# Substitutions in a minibinder against a GreA/GreB domain protein

The target was the transcription elongation factor GreA/GreB C-terminal domain-containing protein from Actinomycetes.

Target sequence: MRAEGDQEDWTRHRREVFEAKEQALQAAREAEHEKATAMIREAVARYQAAGIAPVALRARPYRGNGTIRTSLTGWYLKQDRSLAVDDQGRYYVMRVDGSLVARLRGATPEPGMAPLIVGRGARDGDTFRLEELLEMRLQDPVTA

Starting minibinder: SEIEEIVEELFEKVKDEFPSEDEYEEYKDLFLEMMEDEAEERPMTRERIERIFRKEMKIALAR

This is the structural model for those sequences.
């Protein structure tokens, strides 16, 4: 028969393990973001040297049709214009809430955590290494 | 259409809340488009249109 103190120690141990795991996962995400951001900055420098001008970026609403003006200027990473980067190496999913006000006056997504693998968990053929995607856009830029 | 009639009714009630007729018409036309898009996915009853309208106008007319 377990003593009550053993049961509390067990519960505390599990909580501590969970918290340490969460901290490690967050640190890994931040390290990935830092590395990806450096890759993006390098790619943007090459776009600029090659004369690939940034464009006014538009976002799509989560529901419904159309596009929404943003205050962002940069480069689309995918042909469907779902992802973009700016000249500071920031990474954007080009999606915003499609409220009435957003559709009329614009809305700007916040920059997100940049991944090294784009489309992780997507269907077959929709996953790219960020490095590969950035190189594809150097060779085949997406226009506005 | 029935959606158009409902939208016209709702916007008439708030016409004076807009700073100009141009802005009023822009909001009304776009809201109608939004309701018609939504109707492609689910039935658009008067009650649902009114609920969405109140939500959107609360945001659009905030001071």
């Amino acid at each position: 028969m377990r003593a009550e103190g053993d049961q509390e120690d067990w519960t505390r141990h599990r909580r501590e393990v969970f918290e340490a795991k969460e901290q490690a996962l967050q640190a890994a995400r931040e390290a990935e973001h830092e590395k990806a951001t450096a890759m993006i900055r390098e790619a943007v420098a090459r776009y600029q040297a090659a004369g690939i001008a940034p464009v006014a970026l538009r976002a799509r609403p989560y529901r419904g049709n159309g596009t929404i003006r943003t205050s962002l200027t940069g480069w689309y990473l995918k042909q469907d214009r779902s992802l973009a980067v700016d000249d500071q190496g920031r990474y954007y999913v080009m999606r915003v809430d499609g409220s009435l006000v957003a559709r009329l006056r614009g809305a700007t997504p916040e920059p997100g955590m940049a991944p090294l693998i784009v489309g992780r968990g997507a269907r077959d053929g929709d996953t790219f290494r960020l490095e590969e995607l950035l190189e594809m856009r150097l060779q085949d830029p997406v226009t506005a | 259409s029935e959606i158009e009639e409902i939208v016209e009714e709702l916007f008439e009630k708030v016409k004076d809340e807009f700073p100009s007729e141009d802005e009023y018409e822009e909001y009304k036309d776009l809201f109608l488009e939004m309701m018609e898009d939504e109707a492609e996915e689910r039935p658009m009853t008067r009650e649902r249109i009114e609920r969405i309208f109140r939500k959107e106008m609360k945001i659009a007319l905030a001071r």

Every structure and binding outcome here came from computation, not from experiment.

1. The first variant put methionine in place of the binder's Arg42 and leucine in place of Glu56. Judged against the starting design, its predicted hold on the target was much looser. Arg42 had sat near the like-charged target Arg63, while Glu56 had packed against target Ser99 and Leu100 and hydrogen-bonded to the Leu100 backbone. No reliable pose emerged, but leucine's side chain cannot make that bond, a loss that may have outweighed any relief from repulsion.

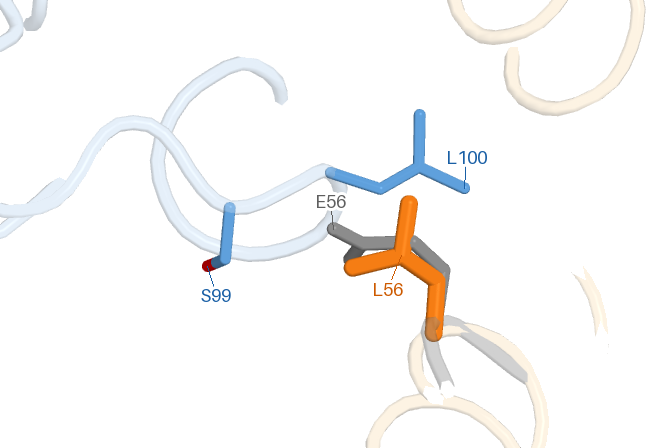
Leucine (orange) in place of Glu56 (gray), laid onto the earlier pose, with target Ser99 and Leu100 in blue. The close-ups each come from a single predicted structure, whose polar contacts are dashed; the text follows the consensus of the predictions, so the two can differ.

2. Isoleucine in place of the binder's Leu30, proline in place of Glu38, arginine in place of Glu41 and aspartate in place of Glu56 produced looser predicted binding than the running best, still the starting design. Leu30 had rested on target Leu100, Arg103 and Leu104, and Glu38 had formed a salt bridge with target Arg63. Proline removes that charge and tends to disrupt helices, though the pose was uncertain and no single substitution could be blamed.

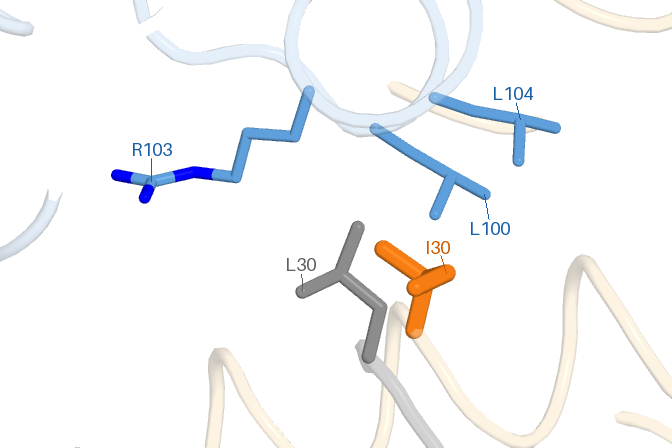
Isoleucine in place of Leu30, beside target Leu100, Arg103 and Leu104.

3. With phenylalanine in place of Glu26 and valine in place of Ala60, the binder was expected to bind much more weakly than the running best. Glu26 had leaned on target Leu104, and Ala60 had only grazed target Val101. Both replacements added hydrophobic bulk, which perhaps did not fit, but the variant could not be placed with confidence.

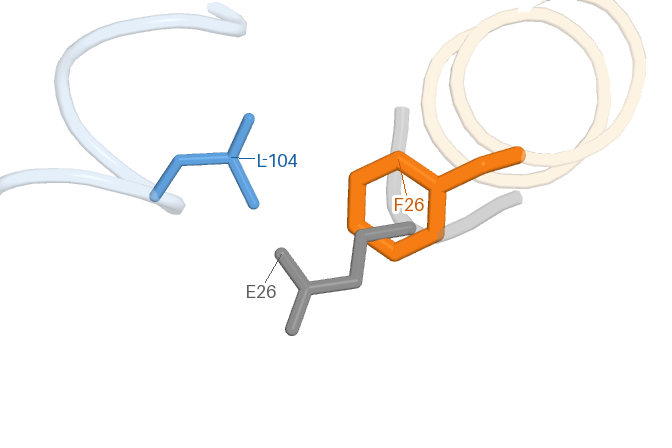
Phenylalanine in place of Glu26, beside target Leu104.

4. Next came arginine in place of the binder's Met34 and glycine in place of Ala60. Against the running best, the modelled hold was far looser, with no dependable pose. Met34 had packed against target Leu100 and Arg103, so arginine may have brought like charges together. Glycine could also have destabilized the binder's third helix.

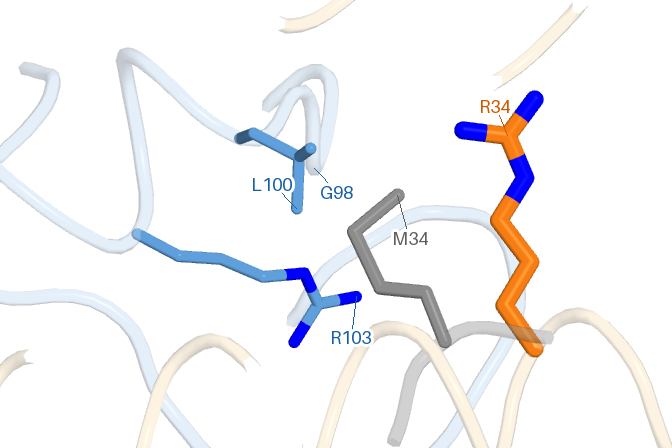
Arginine in place of Met34, with target Gly98, Leu100 and Arg103.

5. Glutamate in place of the binder's Asp16 and tryptophan in place of Met34 gave looser computed binding than the running best. Asp16 had made no lasting target contact, which suggested that the large ring fitted poorly near target Leu100 and Arg103 in these surroundings. The pose was too uncertain to confirm this.

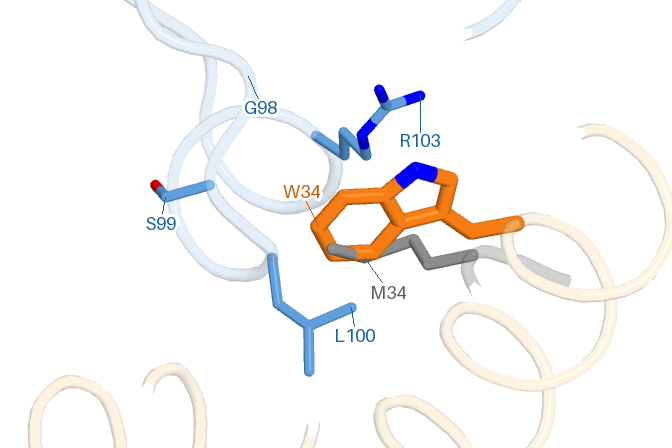
Tryptophan in place of Met34, with target Gly98, Ser99, Leu100 and Arg103.

6. A binder with asparagine in place of Asp37, threonine in place of Glu38, phenylalanine in place of Arg42 and glutamine in place of Glu56 was expected to bind far more weakly than the running best. Asp37 had hydrogen-bonded to target Asn65, Glu38 had paired with target Arg63, and Glu56 had bonded to the target's Leu100 backbone. The new contacts were unresolved, but shedding acidic groups plausibly hurt at this arginine-rich site.

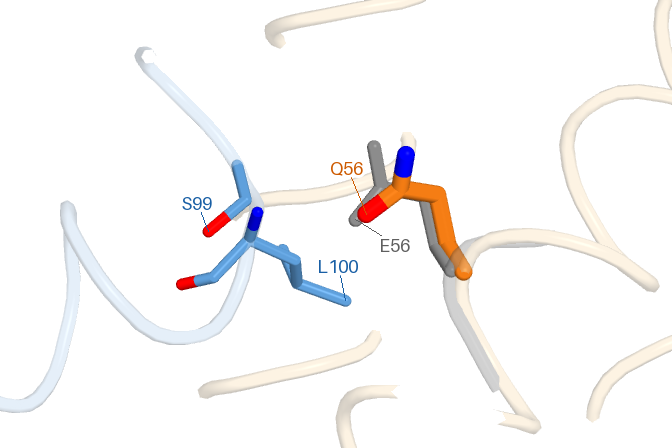
Glutamine in place of Glu56, laid onto the earlier pose beside target Ser99 and Leu100.

7. This variant had aspartate in place of the binder's Glu23 and glutamine in place of Tyr27. Its predicted grip was much looser than that of the running best, and no clear pose emerged. Glu23 had formed a salt bridge with target Arg105, while Tyr27 had lain against target Leu100 and Leu104. A shorter acid might not reach, and glutamine would cover those leucines less well than a ring.

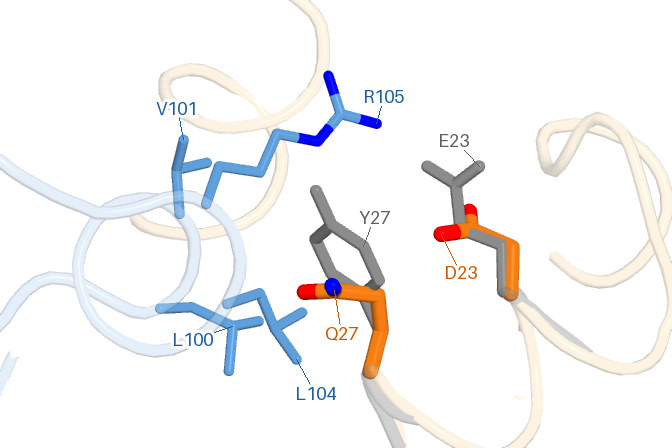
Glutamine in place of Tyr27 and aspartate in place of Glu23, laid onto the earlier pose with target Leu100, Val101, Leu104 and Arg105.

8. Alanine in place of the binder's Glu26 and valine in place of Ala60 produced much tighter predicted binding, and this variant became the running best. Ala26 only brushed target Leu104, but Val60 packed against target Leu100. Binder Asp37 also gained contact with target Gly64, while binder Leu30 lost its packing with Leu100. Variant 3 differed only at position 26, so alanine was clearly favored over phenylalanine there, although valine's own contribution was not isolated.

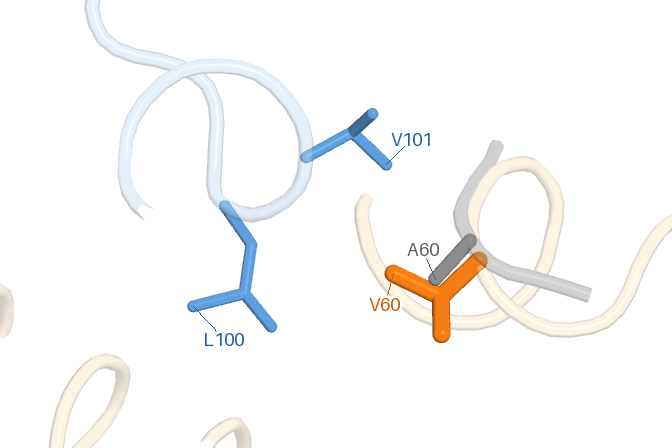
Valine in place of Ala60, with target Leu100 and Val101.

9. With glutamine in place of Glu23 and aspartate in place of Glu40, the binder was expected to bind more weakly than the new running best. The salt bridge from Glu23 to target Arg105 gave way to a glancing contact, while position 40 made no steady contact in either form. Glutamine is similar in size to glutamate but neutral, making the lost charge the likely cause.

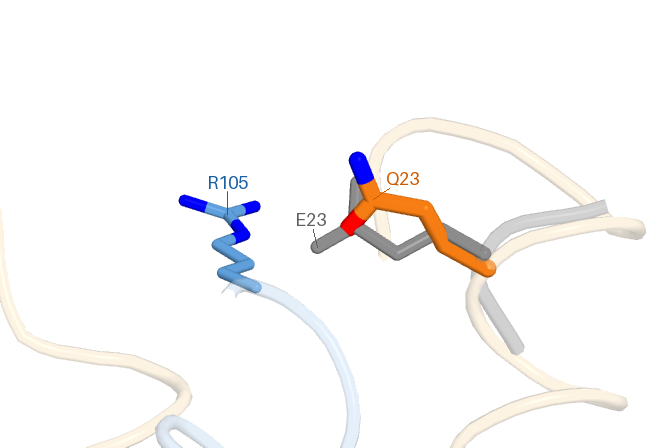
Glutamine in place of Glu23, beside target Arg105.

10. The binder then received arginine in place of Glu38 and aspartate in place of Glu56. Judged against the running best, its computed hold was far looser. Glu38 had lightly touched target Arg63, where another arginine could be repelled, and aspartate may have been too short to keep Glu56's bond to the target's Leu100 backbone. There was no trustworthy pose to test either idea.

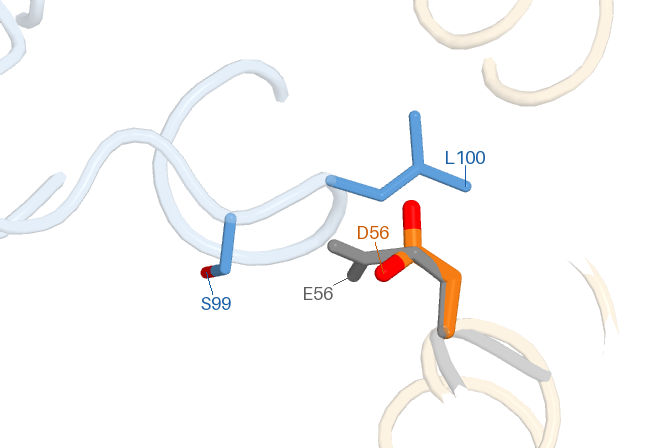
Aspartate in place of Glu56, laid onto the earlier pose beside target Ser99 and Leu100.

11. Serine in place of the binder's Leu30, tryptophan in place of Met34, aspartate in place of Glu41 and alanine in place of Lys58 gave tighter modelled binding than the running best, and all were carried forward. Trp34 packed against target Leu100 and Arg103 as methionine had, while Ser30 kept contact with target Leu104 but not Arg103. Given variant 5, the smaller neighbor one helical turn away may have made room for the ring. Asp41 gained a hydrogen bond to target Asn65, and Ala58 made no steady contact. Elsewhere in the binder, Ala26 settled against target Leu104, Tyr27 reached target Val101, and Asp37 traded its earlier contacts for a bond from its own backbone to Asn65.

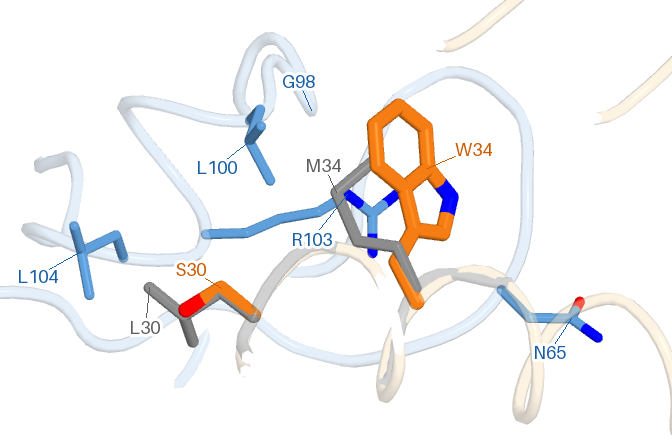
Tryptophan in place of Met34 and serine in place of Leu30, with the old binder laid onto the new pose near target Leu100, Arg103 and Leu104.

12. With leucine in place of Asp37 and aspartate in place of Glu38, the binder was expected to bind more tightly, and it took over as the running best. Leu37 kept the backbone hydrogen bond to target Asn65 and added packing against that residue. Asp38 still bonded to the Asn65 backbone but lost glutamate's packing with target Gly64 and Asn65. Leucine's added contact may have helped, even though binder Lys55 now lay near the like-charged target Arg63.

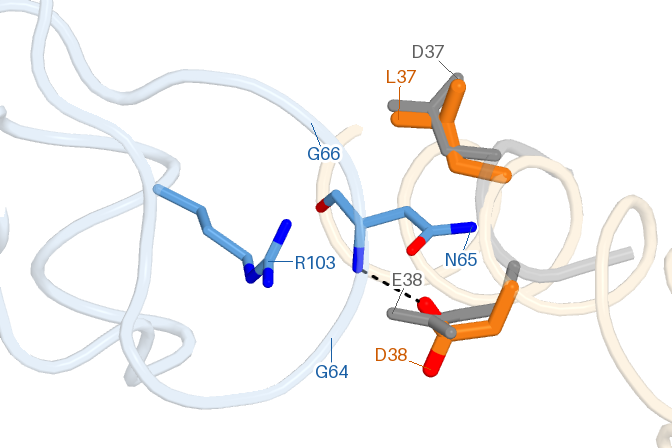
Aspartate in place of Glu38 and leucine in place of Asp37, with target Gly64, Asn65, Gly66 and Arg103.

13. Glutamate in place of the binder's Trp34 came with tyrosine in place of Glu56. Relative to the running best, the predicted hold was much looser. The binder adopted a different pose, in which Glu34 lay against target Arg60 and the like-charged Asp80 and formed a salt bridge with target Arg95. Tyr56 hydrogen-bonded to Arg95 as well. These contacts apparently could not replace those both positions had made around target Leu100.

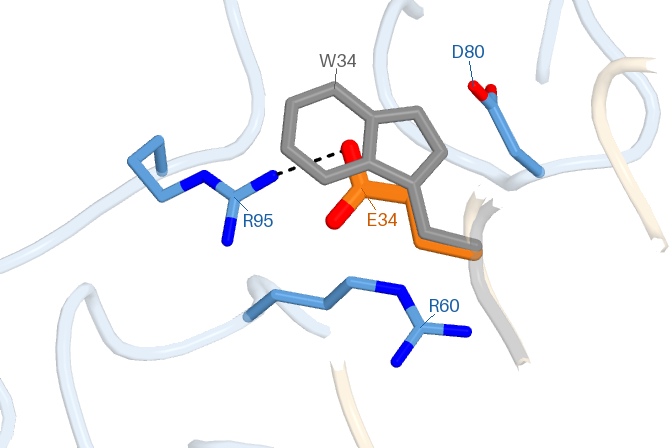
Glutamate in place of Trp34, with the old binder laid onto the new pose near target Arg60, Asp80 and Arg95.

14. Lysine in place of the binder's Leu37 and glutamate in place of Asp38 produced far looser computed binding than the running best, without a credible pose. Both old residues had engaged target Asn65. Since earlier running bests had carried Glu38, lysine was the likelier problem, perhaps because it added positive charge near the loop bearing target Arg63.

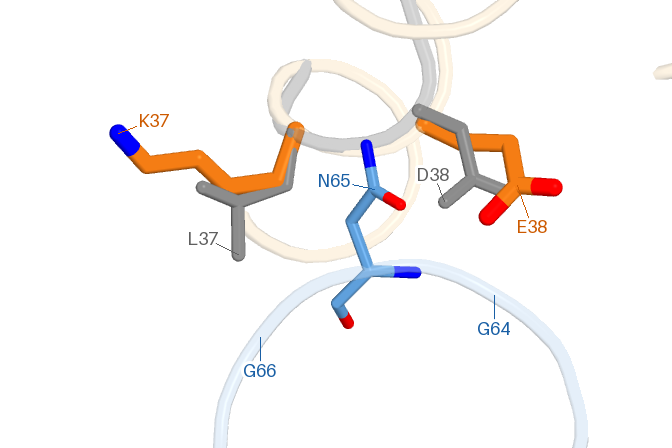
Glutamate in place of Asp38 and lysine in place of Leu37, laid onto the earlier pose with target Gly64, Asn65 and Gly66.

15. A binder with tryptophan in place of both Tyr27 and Phe31 was expected to bind much more weakly than the running best. Tyr27 had packed against target Leu100, Val101 and Leu104 and hydrogen-bonded to target Arg105, while Phe31 had rested on Leu100. The larger rings may have crowded this patch, though their placement remained uncertain.

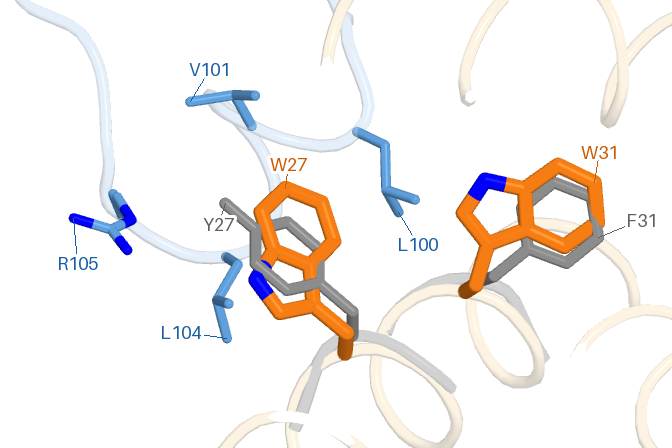
Tryptophan in place of Tyr27 and Phe31, laid onto the earlier pose with target Leu100, Val101, Leu104 and Arg105.

16. Another variant put aspartate in place of the binder's Ser30 and asparagine in place of Asp41. Against the running best, its modelled grip was far looser, and its pose was unreliable. Ser30 had sat against target Leu104, where burying a charge could be costly. Asp41 had hydrogen-bonded to target Asn65, and a neutral amide might do so less strongly.

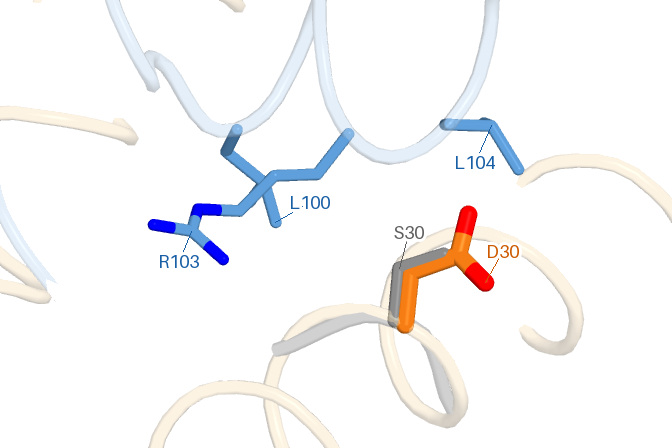
Aspartate in place of Ser30, laid onto the earlier pose with target Leu100, Arg103 and Leu104.

17. Lysine in place of the binder's Glu23, isoleucine in place of Phe31, serine in place of Asp41 and histidine in place of Glu56 gave much looser predicted binding than the running best. Glu23 and Glu56 had formed salt bridges with target Arg105 and Arg63, respectively, while Phe31 had met target Leu100 and Asp41 target Asn65. No convincing pose emerged, but losing both charge pairs probably contributed.

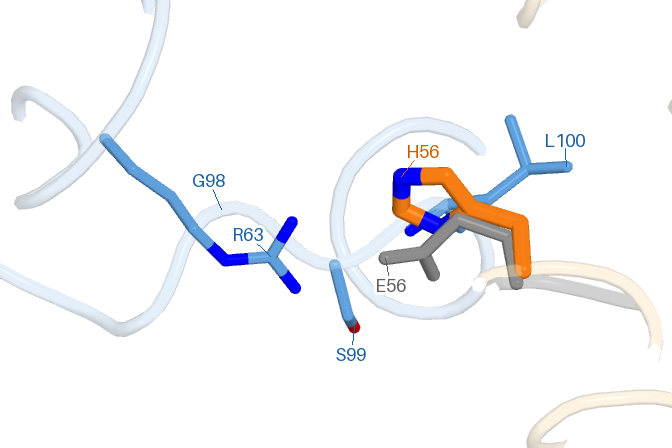
Histidine in place of Glu56, laid onto the earlier pose with target Arg63, Gly98, Ser99 and Leu100.

The best design overall was variant 12, which combined the substitutions from variants 8, 11 and 12 and was predicted to bind far more tightly than the start.

Final sequence: SEIEEIVEELFEKVKDEFPSEDEYEAYKDSFLEWMELDAEDRPMTRERIERIFRKEMAIVLAR

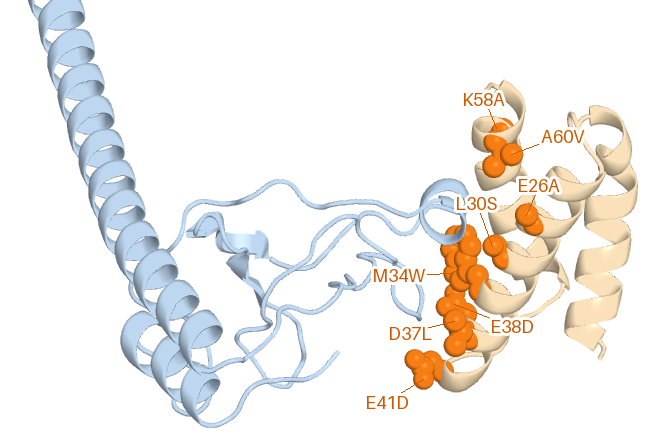
The final complex, with the target pale blue, the binder pale orange and side chains that differ from the start as orange spheres.

The predictions favored a binder that covered the target's hydrophobic Leu100, Val101 and Leu104 with aromatic side chains: Tyr27, Phe31 and Trp34, the last also lying against target Arg103. Small residues at binder positions 26 and 30 accompanied those rings, and Trp34 appeared in an improvement only alongside Ser30. Val60 was retained too, although it was no longer among the final contacts.

Around that patch, the models favored acids on the binder: Glu23 for target Arg105, and Glu56 for target Arg63 and the Leu100 backbone. Every variant that replaced Glu56 fared worse. At target Asn65, they favored packing from binder Leu37 and hydrogen bonds from Asp38 and Asp41.

Because substitutions always came in groups, these preferences remained inferences. Within that limit, the predictions argued against removing the binder's acids at 23 and 56, putting positive charge at 37 or 38, putting charged residues at 30 or 34, and adding bulk at 26, 27 or 31.